The starting design was an antibody Fv modelled against an FHA domain-containing protein from Porphyromonas.

Target: MAKYIVCPYCKKRVELGLIRAAMDKKGHVEMPCPGCKRRLAFSLPSAQGKALEKTKTEKGAELSSQEVLAELRVVENIFGYAAVYPLFEGLNRVGRYNDKHTDLEVAIRSSDPSMDRNHTLITVTLTPEGTEAIIMDDDSMTGTFVNTRELDPGERYTLVSGDVITLGATSIIYYQK

Starting design: VH: EVQLVESGGGLVKPGGSLKLSCTASGFTISPFKMSWVRQTPEKRLEWVAFISYYGKRKYYPDTVKGRFTISRDNAENTLYLQMSSLKSEDTAIYYCARQKPGLLAYWGLGTTLTVSS VL: DIQMTQSPSSLSASLGGRVTITCKASQDIANRLAWYQHKPGKGPRLLIHYGSILHPGIPSRFSGSGSGRDYSFSISNLEPEDVATYYCLQSLGGLSFGAGTKLELK

The two are predicted to dock like this:
């Protein structure tokens, strides 16, 4: 399961894949934040994930990493290929990818015109009973469906692993680790 | 018993403005997405505005974008269409409709706008 | 912009007969297609949604079929009340109506 770091300035999530792509042979990383464009500069120690939780940028801002707690598995259709998107603790804003829209935790690569850029919200929380994921429609044009039922305005629905979420014409399977 | 009643239509000169209203009775509009659709003299149906449950999303076709504004007052159970810079091609019968899910399942009776000199 | 081409523009048919109306979309609309009946002085009435699903309260003599870009609508056992104009509507991207088909009885 992939981990990510949180930008200390804008809180945008930066996947470890992007960080590894920007890393030099000495383990130093220098890259613009994909959200706020501020310069991130730091060195990675030998172990990924836990080491990042104690790493600071050259200007002293703390970096953090978060565990992947669940994932969204997009079903292939005429608008896009099958793909897997991680879900992390906290708010995950879900919608259709746009190269000028950077506020999503889950930006689904699809040409589905019935999926909004900001379509649905999934909040993931660790509780004493385990991982809980709550989905709620983000006032979308076409609505958020779980197992063929459209969520009501303001309805907070607790996802179960294997639930099928439909956004526009695109089906997405929720999997919990 | 469930009704959508449009009002506010009339005769307006080109370049003028007009505000249409749509009042619901027998149900509340708050849990419904709402749209305005017009029927031209040529009997074509054209969608002209959409508003989401809370009004966070508003969508318009290019033909009216920038000239028409949809709004809702859930407390007054009323949908509005503010029209400005009116053109002769805006002459039509205007219907409001409630939408769920992505369907215009229930429509009003319409109100007529005529744009003429 | 998704365009809908509806044909024919008008039809004349006998009581008890069957008619078929078609709509073609400018792109695949993934069954986001509805059919409406419109009579003067009334708002349009939803008949079929998602290409083929009959709306509650609509008689089974109305039917819809198709996929992708190509959709058909049929009325069997025509009755006098079926005199109306019929429209298709796509709802995949924005909302676009076909030009309409006026149905008359012979």
């Amino acid at each position: 399961m992939a981990k990510y770091i949180v930008c200390p300035y804008c809180k945008k999530r930066v996947e470890l894949g992007l960080i590894r792509a920007a890393m030099d042979k000495k383990g130093h990383v220098e890259m613009p934040c994909p959200g706020c464009k501020r310069r991130l500069a730091f060195s990675l120690p030998s172990a990924q994930g836990k080491a990042l939780e104690k790493t600071k940028t050259e200007k002293g801002a703390e970096l953090s990493s978060q565990e992947v707690l669940a994932e969204l598995r997009v079903v292939e259709n005429i608008f896009g290929y099958a793909a897997v998107y991680p879900l992390f603790e906290g708010l995950n804003r879900v919608g259709r990818y746009n190269d000028k829209h950077t506020d999503l935790e889950v930006a689904i690569r699809s040409s589905d015109p019935s999926m909004d850029r900001n379509h649905t919200l999934i909040t993931v929380t660790l509780t004493p009973e385990g991982t809980e994921a709550i989905i709620m429609d983000d006032d979308s044009m076409t609505g958020t469906f779980v197992n063929t039922r459209e969520l009501d305005p303001g309805e907070r629905y607790t996802l179960v692993s294997g639930d099928v979420i439909t956004l526009g014409a695109t089906s997405i399977i929720y999997y919990q680790k | 018993e469930v009704q959508l009643v449009e009002s506010g239509g009339g005769l307006v000169k080109p370049g003028g403005s007009l505000k249409l209203s749509c009042t619901a009775s027998g149900f509340t509009i708050s849990p419904f997405k709402m749209s305005w659709v017009r029927q031209t003299p040529e009997k074509r149906l054209e969608w002209v505005a959409f508003i989401s449950y809370y009004g966070k999303r508003k969508y318009y076709p290019d033909t009216v974008k920038g000239r028409f504004t949809i709004s809702r007052d859930n407390a007054e159970n009323t949908l509005y269409l503010q029209m400005s810079s009116l053109k002769s091609e805006d002459t039509a019968i205007y219907y409001c409709a409630r939408q769920k899910p992505g369907l215009l399942a229930y429509w009003g009776l319409g109100t007529t706008l005529t744009v003429s000199s | 912009d998704i365009q809908m081409t509806q044909s024919p523009s008008s039809l004349s048919a006998s009581l008890g007969g069957r008619v078929t109306i078609t709509c073609k979309a400018s792109q695949d609309i993934a069954n986001r297609l509805a059919w409406y009946q419109h009579k003067p002085g009334k708002g349009p009435r939803l008949l079929i949604h998602y290409g083929s699903i009959l709306h509650p309260g609509i008689p089974s003599r109305f039917s819809g079929s198709g996929s992708g870009r190509d959709y058909s609508f049929s009325i069997s056992n025509l009755e006098p009340e079926d005199v109306a104009t019929y429209y298709c509507l796509q709802s995949l991207g924005g909302l676009s109506f076909g030009a309409g088909t006026k149905l008359e009885l012979k």

Binder residues are marked HC (heavy chain) or LC (light chain) and numbered sequentially along each chain; unmarked residues belong to the target. All structures and binding outcomes described here were computed, not measured.

The Fv sat mostly on target loops. CDR-H2 gathered around Asp138 and Asp139: HC Lys56 and HC Arg57 formed salt bridges with Asp138, while HC Ser52 and the neighbouring backbone hydrogen-bonded to Asp139. HC Lys33, HC Phe50 and HC Tyr59 surrounded Met141, and HC Pro31, HC Tyr53 and HC Tyr54 lay against Pro153. The light chain reached Ile78, Phe79, Pro113 and Ala169. Each round mutated the baseline, the best design up to that point.

## Round 1: CDR-H3 and CDR-L1

HC Ala105→Glu with LC Ala30→Val was predicted to strengthen binding. LC Ala30 had only grazed Phe79 and Ala169, whereas valine settled against Ile78 and Phe79, a hydrophobic patch suited to its branched side chain. HC position 105 made no stable contact in either form, although HC Pro101 now touched Glu150. The valine offered the more direct explanation, but was not tested alone. Both mutations entered the baseline.

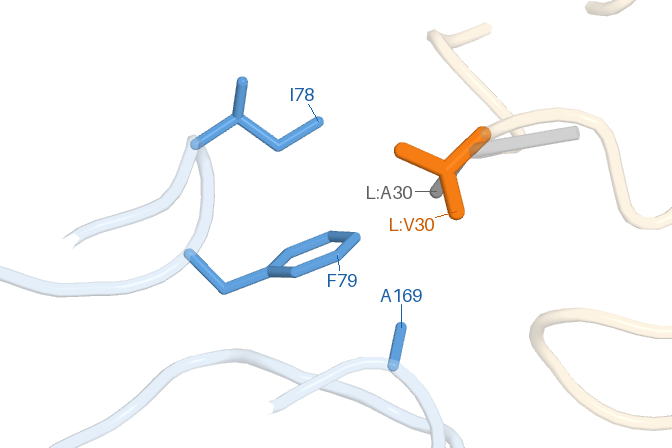
LC Ala30→Val beside Ile78, Phe79 and Ala169, with the old side chain gray, the new one orange and target residues blue. Each close-up shows one of several predicted models, with close polar atoms joined by dashes; a bond that most other predictions lack is treated as absent in the text.

## Round 2: CDR-H2 aromatics and CDR-L3

HC Phe50→Leu, HC Tyr54→Arg, HC Tyr59→Arg and LC Gly93→Leu had a strongly negative predicted effect. HC Arg54 gained a salt bridge to Asp138 but gave up the tyrosine's contacts with Pro153 and Gly154. HC Arg59 lost the hydrogen bond to Asp116. HC Leu50 still touched Met141, and LC Leu93 met Pro113. Extra positive charge apparently could not make up for the missing rings, even on this acidic surface.

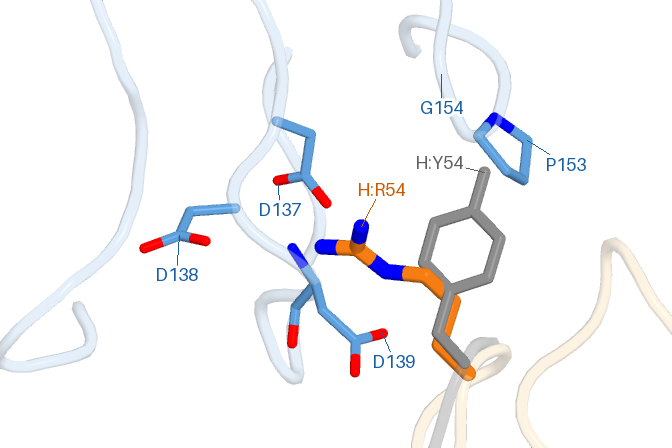
HC Tyr54→Arg near Asp138, Asp139, Pro153 and Gly154.

## Round 3: CDR-H3 and two light-chain loops

Together, HC Pro101→Leu, LC Arg32→Leu and LC Gly93→Met were predicted to weaken binding. LC Leu32 could not reproduce the arginine's hydrogen bond to the Gly168 backbone and scarcely reached Ala169. HC Leu101 traded packing against Phe145 and Glu150 for a backbone hydrogen bond to Glu150, while HC Tyr54 slipped off Pro153. These losses probably outweighed the contact between LC Met93 and Pro113.

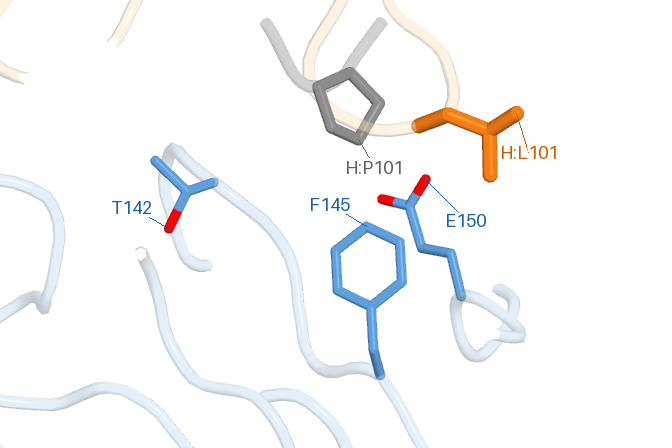
HC Pro101→Leu with Thr142, Phe145 and Glu150.

## Round 4: CDR-H1, CDR-H2 and CDR-L1

Predicted binding fell sharply with HC Pro31→Lys, HC Phe50→Ile, HC Ser52→Ala and LC Val30→Asn. Each removed something. HC Lys31 only brushed Pro153, the smaller HC Ile50 hardly reached Met141, and HC Ala52 lacked the hydroxyl that had bonded to Asp139. Polar LC Asn30 left the hydrophobic Ile78 and Phe79. With so many simultaneous losses, no single cause could be assigned.

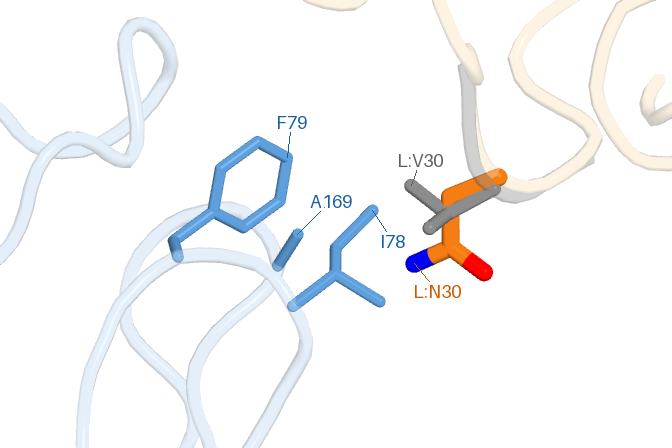
LC Val30→Asn with Ile78, Phe79 and Ala169.

## Round 5: CDR-H1 and both CDR3 loops

The predicted effect of HC Lys33→Arg, HC Gly102→Met and LC Gly93→Asp was positive. HC Lys33 had packed against Met141 and paired with Glu150. Arginine kept both contacts, added a salt bridge to Asp137, and hydrogen-bonded to the backbone of Ser140 and Met141. Its broad guanidinium group can serve several acceptors at once, which plausibly suited this site. HC Met102 reached Thr142 where glycine had made no lasting contact, and LC Asp93 rested on Pro113. All three were carried forward.

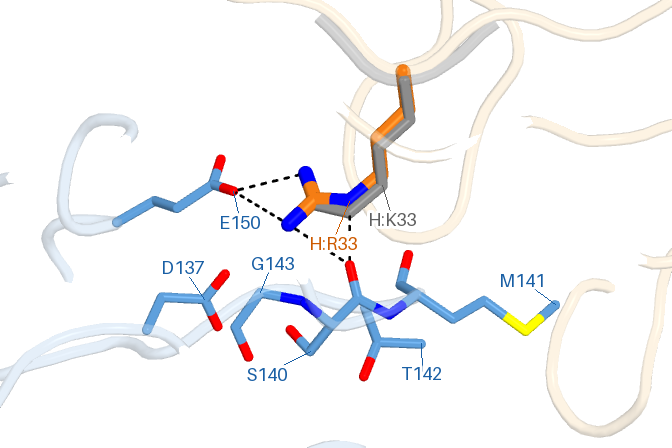
HC Lys33→Arg among Asp137, Ser140, Met141 and Glu150, with the old binder laid onto the new pose.

## Round 6: Three heavy-chain loops and CDR-L1

HC Arg33→Lys, HC Tyr59→Phe, HC Pro101→Tyr and LC Asp28→Val lowered predicted binding. Returning to lysine forfeited the bonds to Asp137 and Ser140, consistent with arginine having helped in the previous round. HC Phe59 stayed on Met141 but had no hydroxyl for Asp116. HC Tyr101 kept Phe145 and Glu150 while losing Thr142, and LC Val28 touched Ile78 just as aspartate had.

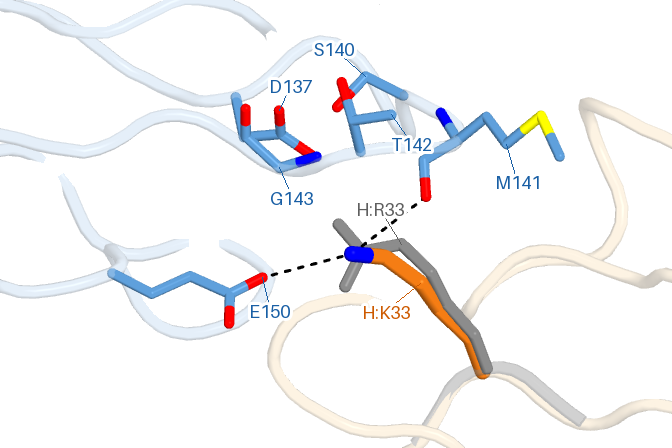
HC Arg33→Lys with Asp137, Ser140, Met141 and Glu150.

## Round 7: Prolines in CDR-H1 and CDR-H3

Combining HC Pro31→Lys, HC Pro101→Gly and HC Met102→Pro was predicted to weaken binding. HC Lys31 again made only glancing contact with Pro153. HC Gly101 formed a backbone hydrogen bond to Glu150 but had no side chain to lay against Thr142 or Phe145, and HC Pro102 barely reached Thr142. Thinner packing was the likely cost, perhaps compounded by glycine's flexibility.

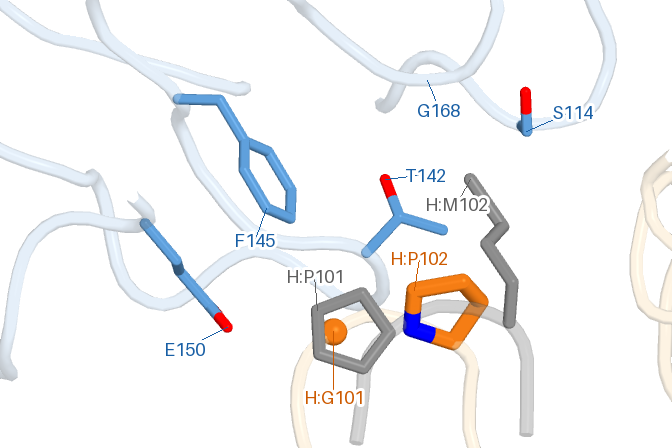
HC Pro101→Gly and HC Met102→Pro near Thr142, Phe145 and Glu150.

## Round 8: CDR-H2, CDR-L1 and CDR-L2

For HC Ser52→Asn, LC Ile29→Leu and LC Tyr50→Asp, the predicted effect was negative. Neither light-chain position had a stable target contact before or after. HC Asn52 bonded to the backbone of Asp139, but HC Tyr53 and HC Tyr54 lost their own backbone hydrogen bonds to that residue. Even a modestly larger side chain seemed to disturb the loop's close fit.

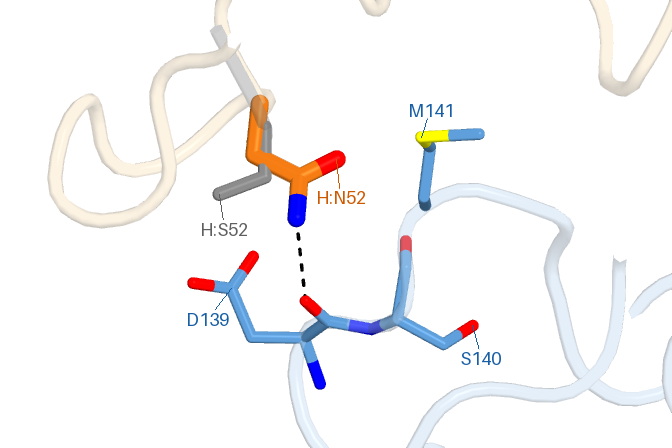
HC Ser52→Asn beside Asp139, Ser140 and Met141.

## Round 9: CDR-H2 and both CDR3 loops

HC Tyr53→Pro, HC Lys58→Ile, HC Gln99→Leu and LC Gly94→Leu were predicted to strengthen binding. HC Pro53 stayed against Pro153 but, lacking a backbone NH and a hydroxyl, gave up hydrogen bonds to Asp139 and Glu150. The backbone of HC Gly55 now bonded to Asp139 instead. LC Leu94 packed against Met141, which glycine had only skimmed, and HC Met102 joined it.

Fuller burial of that hydrophobic methionine may have helped. HC positions 58 and 99 had no consistent target contact before or after, so any contribution from them was presumably indirect. All four joined the baseline.

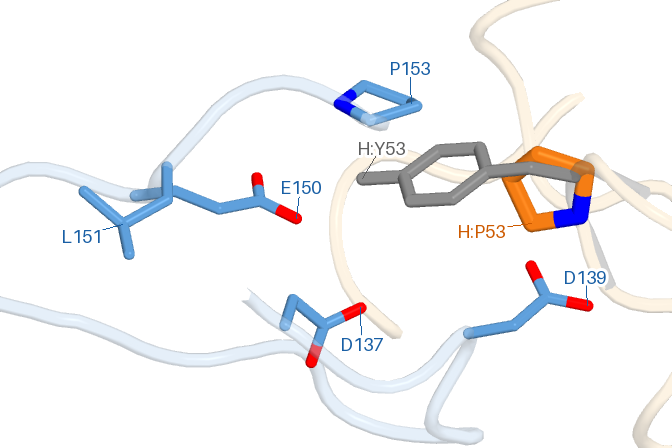
HC Tyr53→Pro near Asp139, Glu150 and Pro153.

## Round 10: HC positions 50 and 57

HC Phe50→Arg with HC Arg57→Leu was predicted to weaken binding greatly. HC Arg57 had formed salt bridges with Asp116 and Asp138 and hydrogen bonds to the backbone of Asn118 and Asp138; leucine merely touched Ser140 and Met141. HC Arg50 still met Met141, but placed a charge beside a nonpolar side chain, and both HC Met102 and LC Leu94 lost contact there. Either mutation could have been costly.

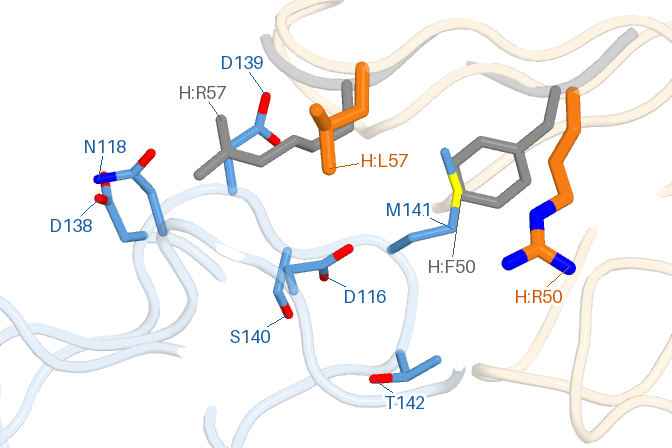
HC Arg57→Leu and HC Phe50→Arg with Asp116, Asn118, Asp138 and Met141.

## Round 11: CDR-H2 and CDR-L3

A large predicted loss followed HC Phe50→Arg, HC Tyr54→Arg and LC Leu92→Ile. LC Ile92 preserved the leucine's contacts with Phe79, Pro113 and Ser114, so suspicion fell on the arginines. HC Arg54 held Asp139 but not Pro153. With HC Arg50 against Met141, HC Met102 again withdrew from that residue. Both sites appeared to prefer an aromatic ring to a flexible, charged side chain.

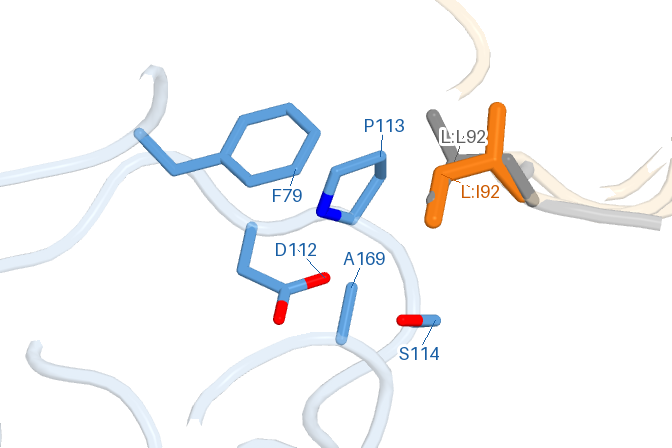
LC Leu92→Ile with Phe79, Pro113 and Ser114.

## Round 12: The CDR-H2 tip and CDR-L3

The predicted effect of HC Pro53→Leu, HC Tyr54→Ala, HC Arg57→Tyr and LC Leu92→Phe was strongly negative. HC Tyr57 lay against Asp116, Asp139 and Ser140 but, being neutral, formed no salt bridges. HC Ala54 kept its backbone bond to Asp139 while losing the ring's packing, and LC Phe92 lost the backbone hydrogen bond to Ser114. HC Leu53 retained Pro153 and gained a backbone bond to Asp139, evidently too little compensation.

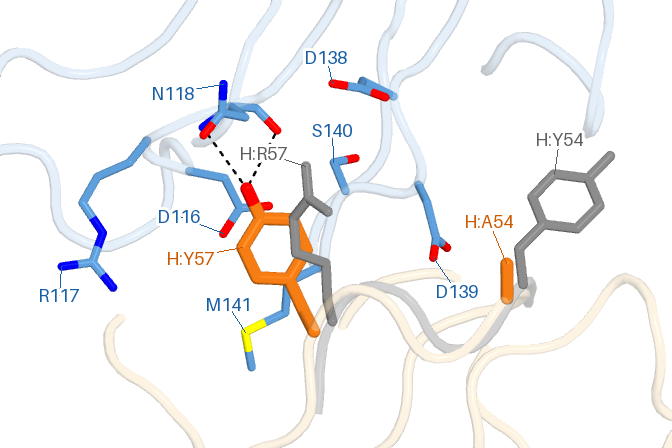
HC Arg57→Tyr and HC Tyr54→Ala near Asp116, Asn118, Asp138 and Asp139.

## Round 13: HC position 59 and LC position 94

HC Tyr59→Asn and LC Leu94→Glu left predicted binding about the same. HC Asn59 still touched Met141 but lost the bond to Asp116, and LC Glu94 left Met141 altogether. HC Arg57 picked up contact with that methionine as HC Met102 lost it. The contacts did not readily explain this tolerance, which cautioned against crediting LC Leu94 for the gain in round 9. The baseline was retained.

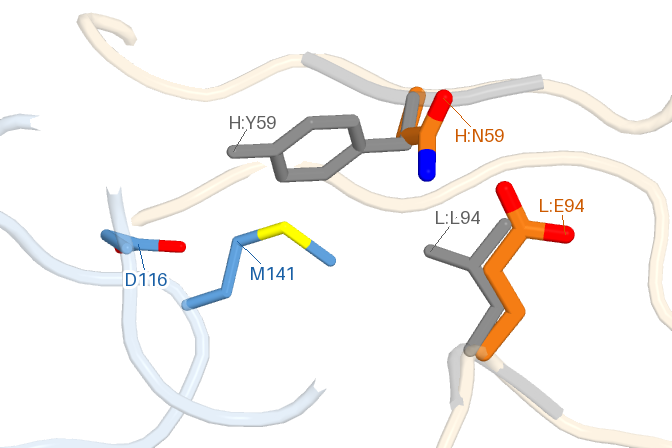
HC Tyr59→Asn and LC Leu94→Glu with Asp116 and Met141.

## Round 14: CDR-H2 histidines and the CDR3 loops

HC Ser52→His, HC Tyr54→His, HC Pro101→Leu and LC Asp93→Glu were predicted to weaken binding severely. The complex could not be modelled with confidence, so the new contacts were unknown. The original residues had engaged Asp139, Pro153, Phe145 and Pro113. A bulky histidine in the serine's place may have crowded Asp139, but that remained conjecture.

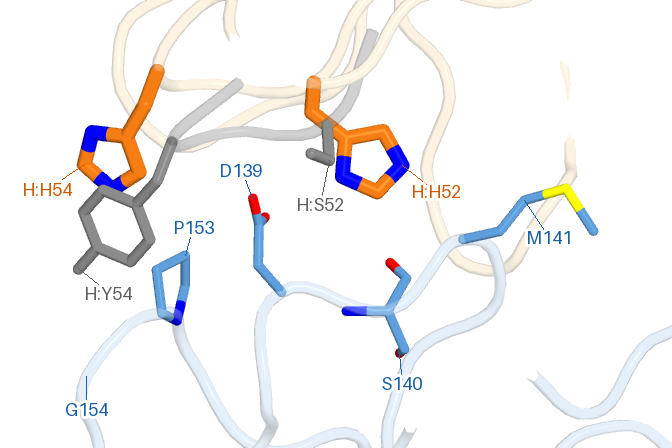
HC Ser52→His and HC Tyr54→His near Asp139, Ser140 and Pro153.

## Round 15: HC position 52 and LC position 93

With HC Ser52→Arg and LC Asp93→His, predicted binding dropped steeply. LC His93 stayed on Pro113. HC Arg52 looked productive, forming salt bridges with Asp137 and Asp139 and reaching Ser140 and Met141. However, HC Arg33 lost Asp137, and HC Tyr54 and HC Gly55 lost their backbone bonds to Asp139. The long side chain seemed to gain its contacts at its neighbours' expense.

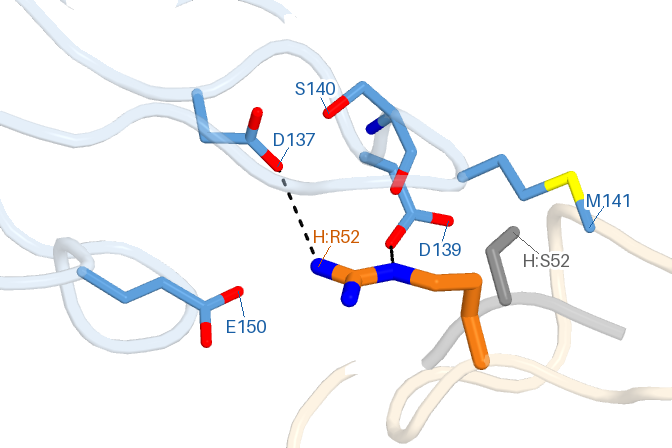
HC Ser52→Arg among Asp137, Asp139, Ser140 and Met141.

## Round 16: HC positions 53 and 55

The predicted effect of HC Pro53→Tyr with HC Gly55→Ser was essentially neutral. HC Tyr53 kept Pro153 and recovered the hydrogen bonds to Asp139 and Glu150, while HC Ser55 maintained the glycine's backbone bond to Asp139. HC Pro31, however, lost contact with Pro153. Proline and tyrosine thus both seemed acceptable at HC position 53, and the baseline stood.

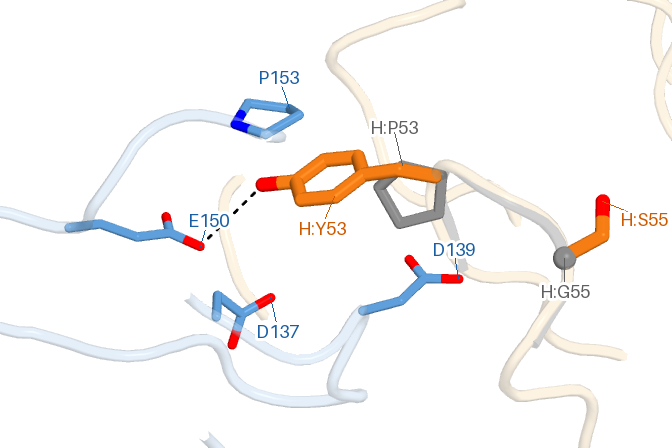
HC Pro53→Tyr and HC Gly55→Ser near Asp139, Glu150 and Pro153, with the old binder laid onto the new pose.

## Round 17: The heavy-chain loops and CDR-L1

HC Arg33→Val, HC Lys56→Gly, HC Met102→Asp and LC Asp28→Phe made predicted binding much weaker. No reliable pose emerged, leaving only the old contacts to reason from. The mutations removed positive partners of Asp137, Glu150 and Asp138, put a carboxylate where methionine had covered Met141 and Thr142, and enlarged the residue beside Ile78. Making the binder more negative opposite an acidic surface was a plausible cause.

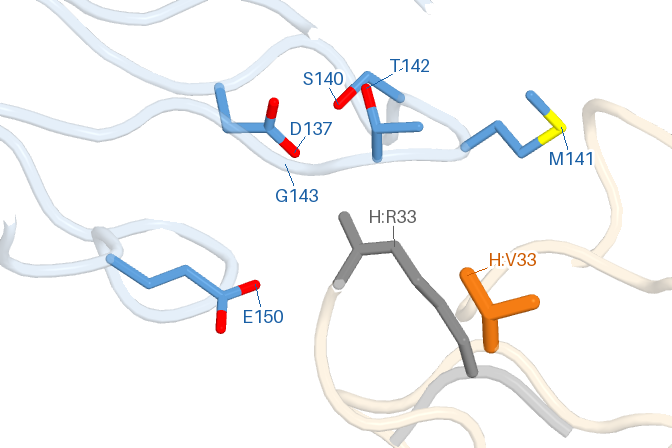
HC Arg33→Val with Asp137, Ser140, Met141 and Glu150, the variant laid onto the earlier design's pose.

## The resulting design

The best design came from round 9. It had a confidently modelled interface and was predicted to bind far better than the start. It carried HC Lys33→Arg, HC Tyr53→Pro, HC Lys58→Ile, HC Gln99→Leu, HC Gly102→Met, HC Ala105→Glu, LC Ala30→Val, LC Gly93→Asp and LC Gly94→Leu.

Final design: VH: EVQLVESGGGLVKPGGSLKLSCTASGFTISPFRMSWVRQTPEKRLEWVAFISPYGKRIYYPDTVKGRFTISRDNAENTLYLQMSSLKSEDTAIYYCARLKPMLLEYWGLGTTLTVSS VL: DIQMTQSPSSLSASLGGRVTITCKASQDIVNRLAWYQHKPGKGPRLLIHYGSILHPGIPSRFSGSGSGRDYSFSISNLEPEDVATYYCLQSLDLLSFGAGTKLELK

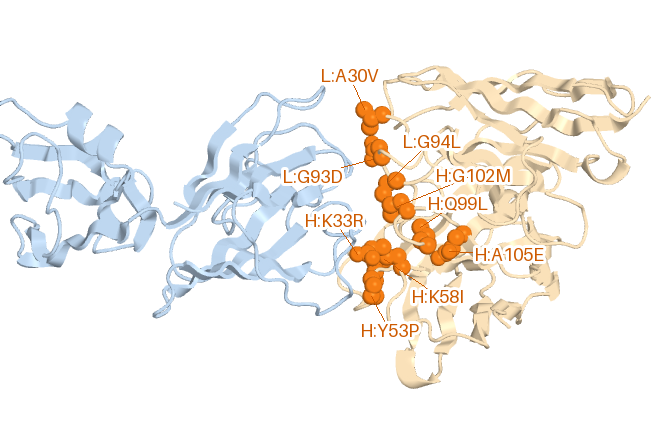
The final complex, with the target pale blue, the binder pale orange and side chains that differ from the start as orange spheres.

Because mutations always came in groups, the preferences at individual positions were inferred. The predictions favored well-placed positive charge: HC Arg33 between Asp137 and Glu150, HC Arg57 between Asp116 and Asp138, and HC Lys56 beside Asp138. At Asp139 they favored a small hydroxyl side chain, HC Ser52, which left room for the CDR-H2 backbone to hydrogen-bond.

Around this polar core, they favored aromatic or nonpolar packing: HC Phe50 and HC Met102 on Met141, HC Pro31 and HC Tyr54 on Pro153, HC Pro101 on Phe145, and LC Val30 and LC Leu92 on the patch formed by Ile78, Phe79 and Pro113. LC Arg32 supplied a hydrogen bond to the Gly168 backbone. HC positions 53, 55 and 59 and LC position 94 appeared more forgiving.

The predictions argued against enlarging HC Ser52, replacing the rings at HC positions 50 and 54, or removing arginine from HC positions 33 and 57. Despite the target site's acidity, they did not favor new salt bridges that displaced existing packing or backbone hydrogen bonds.